# Replacements in a nanobody designed against a YecA family protein

The starting design was a nanobody (VHH) set against helices and loops of a YecA family protein from Betaproteobacteria. All structures and changes in binding described here were computed, and none was measured.

Target sequence: MTERTAERALDEPLTDAELDELETFLASDAVPQDCMDLEMLDGYLCAIVSGPAVIQPSEWLPGVWSEGGRAATPAYGSSEQAQRVMGLMLRHIVGLQRTLEESPTRFKPLLYMADERAKGEKAPAEATAWCEGYMAGVKLRDDDWQPLYESREARDWMFPLEALAFGDQDPEFAEWIDDKEKRASLVDELALAAVLIYRYWHDRRRAGAARERGSRRGPSDSGRKTRERLH

Starting nanobody: QWQLVESGGGLVQAGGSLRLSCTASGFTLSNYDMGWYRQTAGNEREWVAFITRSGRTLYADSVKGRFTISRDNAKNTVYLQMNSLKPEDTAVYYCAAQDPRRYYADLYWGQGTPVTVSS

Co-folded model of the target and the binder:
Amino acid sequence: MTERTAERALDEPLTDAELDELETFLASDAVPQDCMDLEMLDGYLCAIVSGPAVIQPSEWLPGVWSEGGRAATPAYGSSEQAQRVMGLMLRHIVGLQRTLEESPTRFKPLLYMADERAKGEKAPAEATAWCEGYMAGVKLRDDDWQPLYESREARDWMFPLEALAFGDQDPEFAEWIDDKEKRASLVDELALAAVLIYRYWHDRRRAGAARERGSRRGPSDSGRKTRERLH
Amino acid sequence: QWQLVESGGGLVQAGGSLRLSCTASGFTLSNYDMGWYRQTAGNEREWVAFITRSGRTLYADSVKGRFTISRDNAKNTVYLQMNSLKPEDTAVYYCAAQDPRRYYADLYWGQGTPVTVSS
Repeated sequence: MTERTAERALDEPLTDAELDELETFLASDAVPQDCMDLEMLDGYLCAIVSGPAVIQPSEWLPGVWSEGGRAATPAYGSSEQAQRVMGLMLRHIVGLQRTLEESPTRFKPLLYMADERAKGEKAPAEATAWCEGYMAGVKLRDDDWQPLYESREARDWMFPLEALAFGDQDPEFAEWIDDKEKRASLVDELALAAVLIYRYWHDRRRAGAARERGSRRGPSDSGRKTRERLH
Repeated sequence: QWQLVESGGGLVQAGGSLRLSCTASGFTLSNYDMGWYRQTAGNEREWVAFITRSGRTLYADSVKGRFTISRDNAKNTVYLQMNSLKPEDTAVYYCAAQDPRRYYADLYWGQGTPVTVSS
């Protein structure tokens, strides 16, 4: 019996109940004070699967528990809970990658406002946590992201993410953040911006791999070498 | 009652062009993200082109550079301009609407318009 339940494939997307389970854990007393909520985690993992380099769980996981990735870990109730929570996060990141690659028109950022307006309480600032998470993921390899910022077309894709994440810190963003209609237009842009950024890096990885396979030159021509690994 | 009606399909020689139209009735198209999909016999529908309600576009690799999606919200219509057509583009083409404000939005489909590209 247990072996069949343990055979659930890593590539199966989370159900709504499993998303609720993960959200509940991230909001529990077991996590450090600075732990990401589910919205922020979704943005963070989206950037990680989209970016120019493969980032292993050992590298991104510390950022989930604490700002800046400082040494902090949950107080898990058991080793079984720790394994369950890690499994949920790994399945979530795989599901994000599958959607972005195979069904990009269906990609939607996981925003509290869409499903969490119960009790009439005002929604949190729209998409701020998601975009803060995304930019935290970019920061893990921010030097490697530089080509995207130097592309005029691709820089426009980053603007809604940066404006919503950093909106009160830079006068450049104030015009967009202080105006209700302009802010709403930034939120509307997030899904396709994320898809376009994902495709930008995956196109560059495929082009880099093709150049390496096509190159017959030896190491003496390797003054600048690009190597990309896909997971 | 709402409806999406595709038109403009037909038979065309390879290298030729067609323009598909999709007109909405019973709802306002400007509030929706719109897409064109296609289906060949024995296969699932695949997305071809997508346009957000704000006008940002996305294309499948197989059609990029040859197809252009556009919208005219005043006419409640979305278009697919198909140039440099290939026999591999032969399919039934469907228009679909998706509400970007709903997390679990269903796709609202038209009836489809057949396109045949002869070699």

Numbering runs sequentially along each chain, without an antibody scheme. The binder's CDR2 lay along the target helix bearing D188, E189, L192 and R199, while binder Y37, W47 and F50 gathered around target T105. CDR3 reached target R106, the K108–L110 loop and D16.

## R53Y

Binder R53, in CDR2, formed a salt bridge with target D188. Tyrosine here was expected to reduce affinity sharply. The variant could not be placed reliably on the target, which suggested that the charge pair helped anchor CDR2.

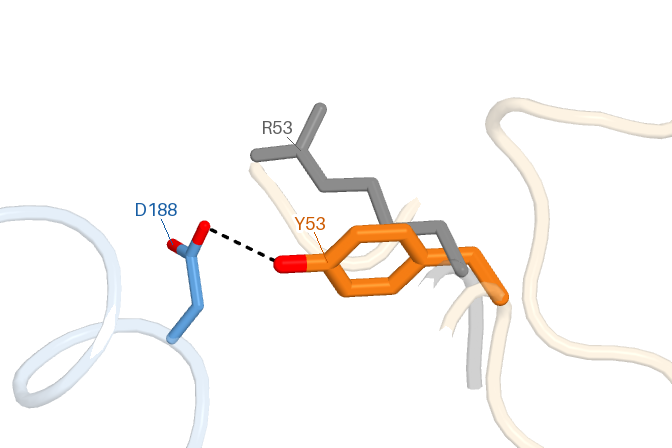
R53Y beside target D188, with the old side chain gray, the new one orange and the target's residues blue. Only one of the repeated predictions is pictured each time, with dashes for its possible hydrogen bonds; the description keeps to bonds found in a majority of the models.

## Y103R

Binder Y103, in CDR3, rested against target K108, P109 and L110. With arginine, predicted affinity hardly moved, and tyrosine stayed. R103 touched only L110, so the ring's wider contact was apparently dispensable.

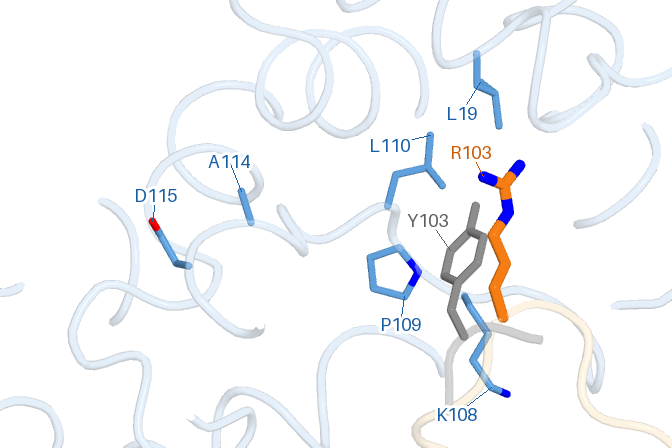
Y103R with target K108, P109, L110 and nearby residues.

## Q98E

Binder Q98, in CDR3, hydrogen-bonded to target R106 and the backbone of T105. Glutamate was expected to enhance affinity, and this variant became the best design so far. E98 lay against target R106 and K108, forming salt bridges with both. A negative side chain of nearly the same size probably suited this basic patch better than a neutral amide.

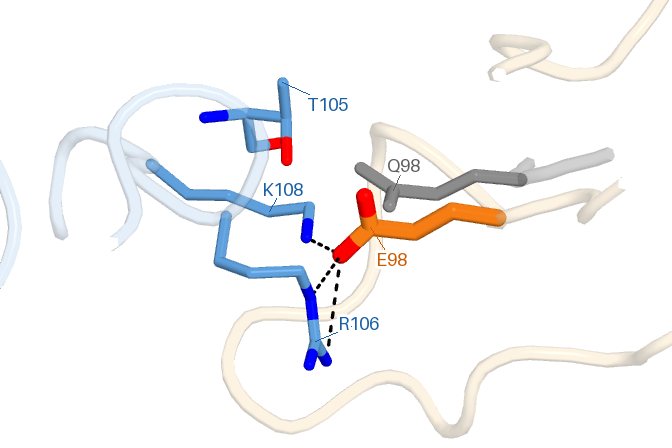
Q98E among target T105, R106 and K108.

## R56V

In the Q98E design, binder R56 of CDR2 leaned on target L192. Predicted affinity fell steeply with valine, and no dependable pose emerged. Though hydrophobic, valine may have been too short to reach L192, and it removed a positive charge near target E189.

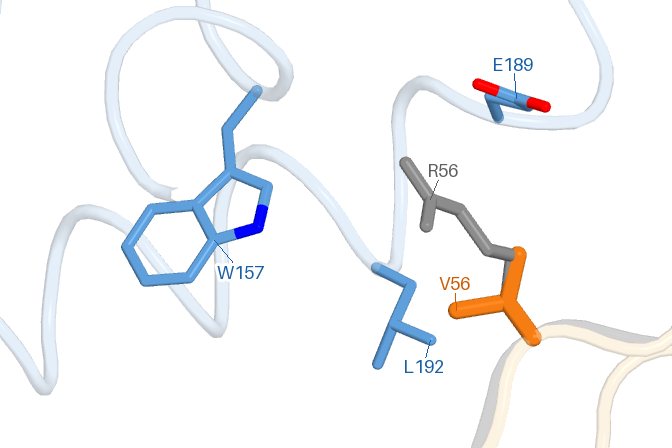
R56V laid onto the earlier design's pose, near target W157, E189 and L192.

## Y104R

Binder Y104, in CDR3, touched target D16 and L19 and hydrogen-bonded to the backbone of L14. The calculation favored arginine, making Q98E/Y104R the best design so far. R104 kept the backbone bond and formed a salt bridge with D16, which likely outweighed the lost ring packing.

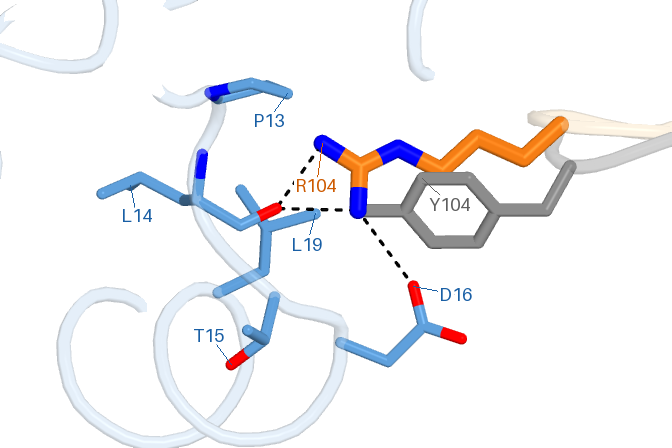
Y104R near target L14, D16 and L19.

## D99W

Binder D99, in CDR3, only grazed target K108. Tryptophan was expected to hurt badly. W99 found no stable partner, and binder E98 lost its salt bridge to target R106 and its packing against R106 and K108. New salt bridges, from binder D33 to target K108 and binder R102 to target D20 and E23, did not compensate. The bulky ring may have rearranged CDR3.

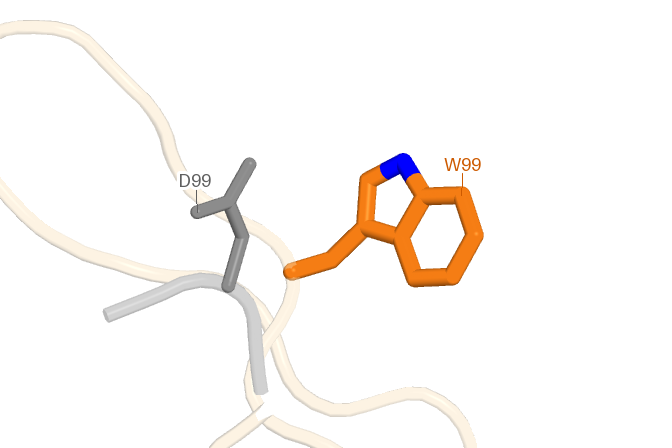
D99W, with the old binder laid onto the new pose and no target residue close enough to draw.

## L107A

Binder L107, in CDR3, sat against target R106. Shortening it to alanine was strongly disfavored by the calculation, and the binding geometry became uncertain. Leucine may have supported the aliphatic stem of R106, positioning it for its polar partners.

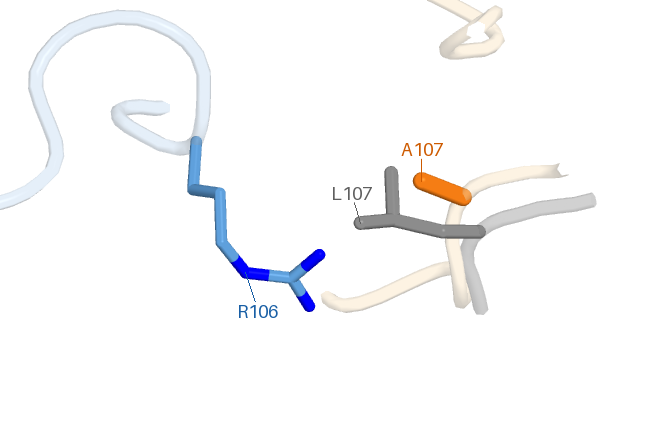
L107A next to target R106.

## S54D

Binder S54, in CDR2, made a hydrogen bond to target E189. Aspartate brought a large drop in predicted affinity. No trustworthy pose was found, plausibly because the new carboxylate repelled E189.

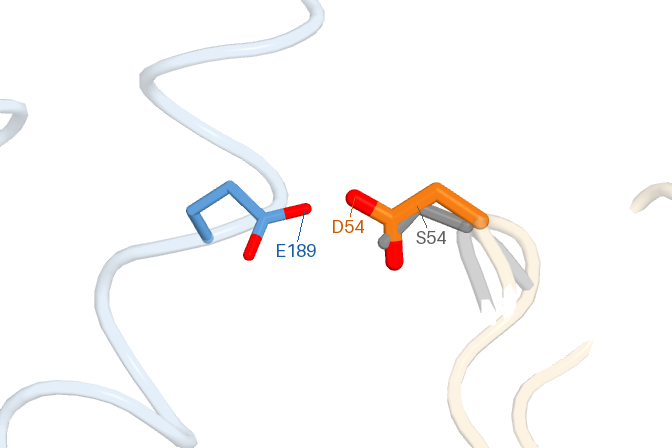
S54D laid onto the earlier design's pose, beside target E189.

## S54I

Isoleucine was then tried in place of the same serine, removing the hydroxyl that bonded to target E189. Expected affinity was about level, so serine remained. I54 nestled against target D188 and E189, and binder D33 gained a salt bridge to target K108. The hydrogen bond thus seemed replaceable, pointing to charge as the trouble with aspartate.

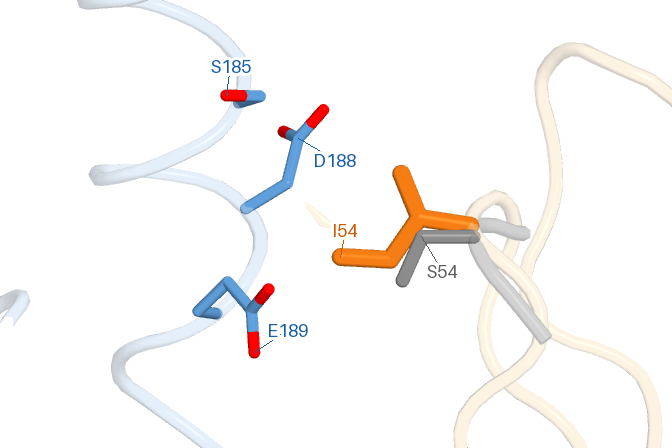
S54I with target S185, D188 and E189.

## T52Y

Binder T52, in CDR2, contacted target L192. Predicted affinity rose with tyrosine, and T52Y/Q98E/Y104R became the best design so far. Y52 still touched L192, and binder D33 paired with target K108. Meanwhile, binder S54 lost its bond to target E189, and binder L58 and Y59 let go of target R199. The ring perhaps covered L192 more fully, but the contacts alone did not explain the gain.

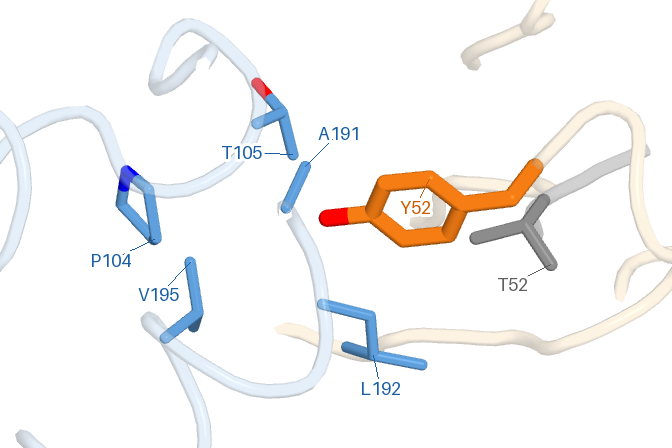
T52Y amid target P104, T105, A191, L192 and V195.

## L58N

Binder L58, in CDR2, now rested only on target P104. Asparagine was expected to reduce affinity greatly. The variant had no convincing placement, possibly because a polar amide suited the nonpolar surface around this proline poorly.

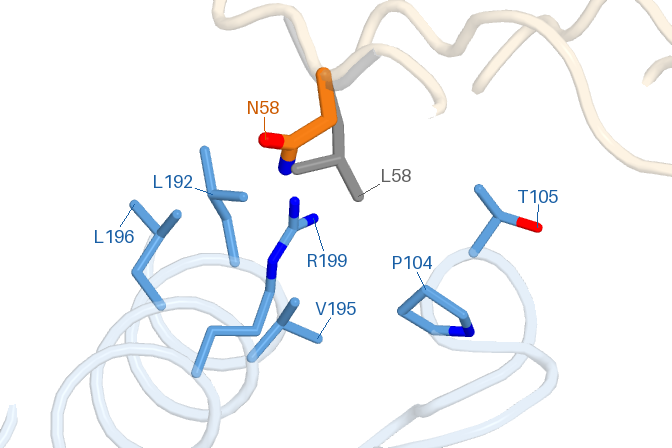
L58N laid onto the earlier design's pose, near target P104, L192, V195 and R199.

## Y52G

Glycine removed the binder side chain that lay on target L192. Predicted affinity fell. The pose shifted, G52 scarcely reached L192, and binder D33 lost target K108. Binder F50 moved onto L192, and binder L58 and Y59 regained target R199, but this apparently could not make up for the missing side chain.

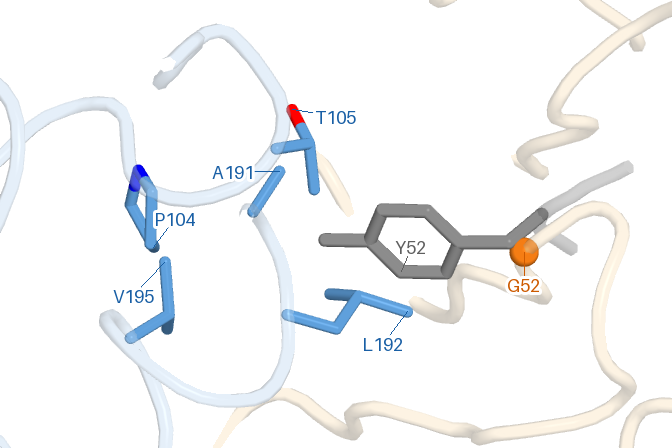
Y52G with target P104, T105, L192 and V195.

## R104E

Binder R104 held target D16 by a salt bridge and the L14 backbone by a hydrogen bond. Reversing its charge was expected to hurt. E104 made neither interaction and put a negative charge near D16, while the pairing of binder D33 with target K108 also disappeared. Repulsion was a likely cause, consistent with the earlier gain from arginine.

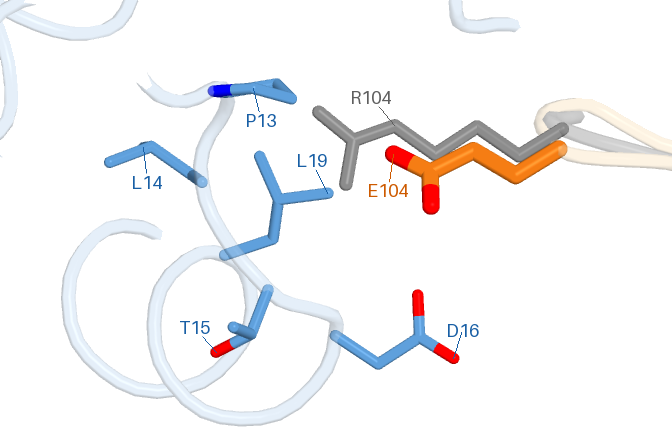
R104E near target L14, D16 and L19.

## L58W

Binder L58, in contact with target P104, was enlarged to tryptophan. The calculation disfavored this replacement. W58 spread across target P104, T105, L192, V195 and R199, so lost contact was not the explanation. The site may have been too tight for so large and rigid a ring.

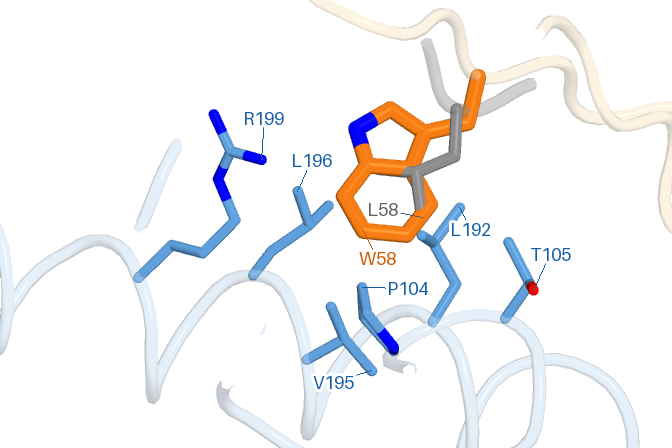
L58W among target P104, T105, L192, V195 and R199.

## F50A

Binder F50, in CDR2, pressed against target T105. Alanine lowered predicted affinity. A50 hardly met T105, and the binder shifted: its Y37 and W47 lost T105, while its D33 and Y52 moved onto that residue, with D33 leaving target K108. The phenyl ring probably kept this cluster in register.

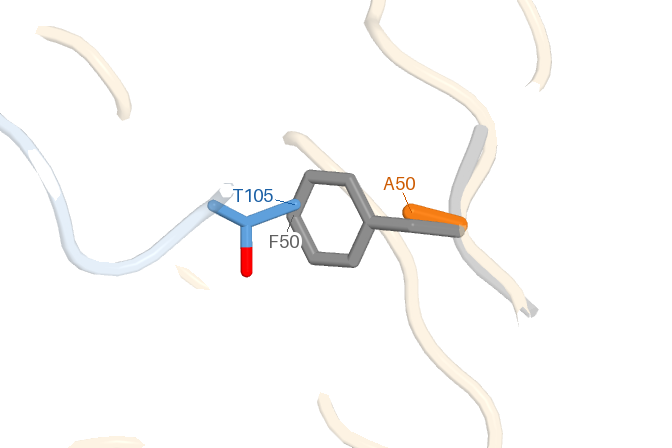
F50A beside target T105, with the old binder laid onto the new pose.

## Y52N

Binder Y52, lying on target L192, was replaced with asparagine. Little change in affinity was predicted, and tyrosine was retained. N52 still touched L192 and added a hydrogen bond to target E189. Binder S54 regained E189 and binder L58 regained target R199, while binder D33 lost target K108. Polar bonding may have offset the smaller surface.

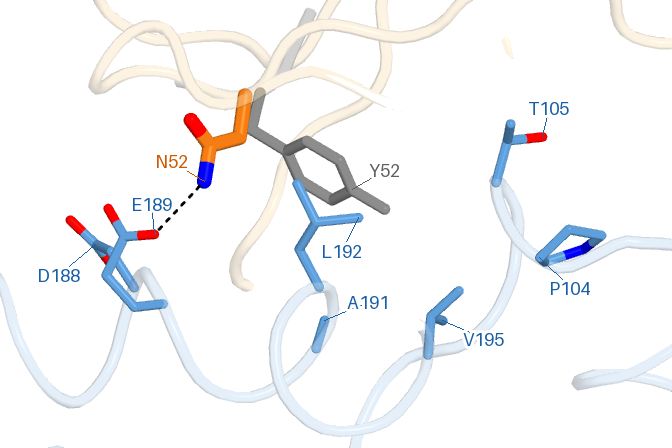
Y52N with target D188, E189, L192 and nearby residues.

## The T52Y/Q98E/Y104R design

The best design overall carried T52Y/Q98E/Y104R. Its predicted affinity was far above that of the start, and its interface was modelled with confidence. It also showed salt bridges from binder D33 to target K108 and from binder R101 to target E126.

Final nanobody: QWQLVESGGGLVQAGGSLRLSCTASGFTLSNYDMGWYRQTAGNEREWVAFIYRSGRTLYADSVKGRFTISRDNAKNTVYLQMNSLKPEDTAVYYCAAEDPRRYRADLYWGQGTPVTVSS

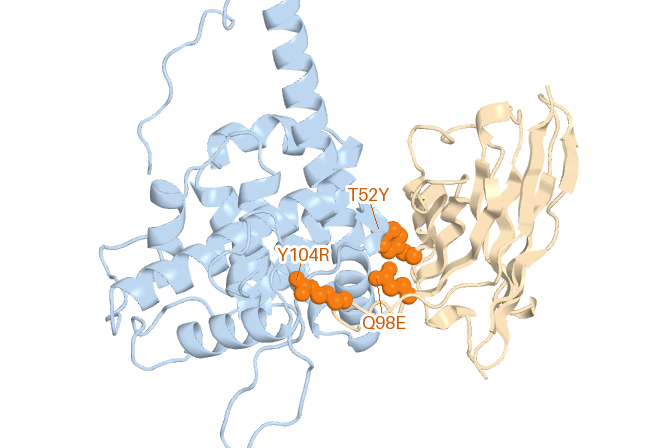
The whole final complex, with the target pale blue, the binder pale orange and side chains that differ from the start as orange spheres.

## What this target wants from a binder

The predictions favor matching charge patch by patch. On the binder, that means glutamate at 98 facing target R106 and K108, arginine at 104 facing target D16, and arginines at 53 and 56 beside target D188 and E189.

They also favor well-fitted packing: binder F50 against target T105, binder L58 against target P104, and binder L107 against target R106. Binder position 52 did best with a side chain reaching target L192, with tyrosine and asparagine about equal. The binder tolerated isoleucine at 54 and arginine at 103.

The predictions argue against acidic residues at binder positions 54 and 104, tyrosine at 53, tryptophan at 99, and cutting back to very small side chains at 50, 52, 56 or 107. At 58 they prefer leucine to both a polar amide and a bulky ring, even though the ring touched more of the target.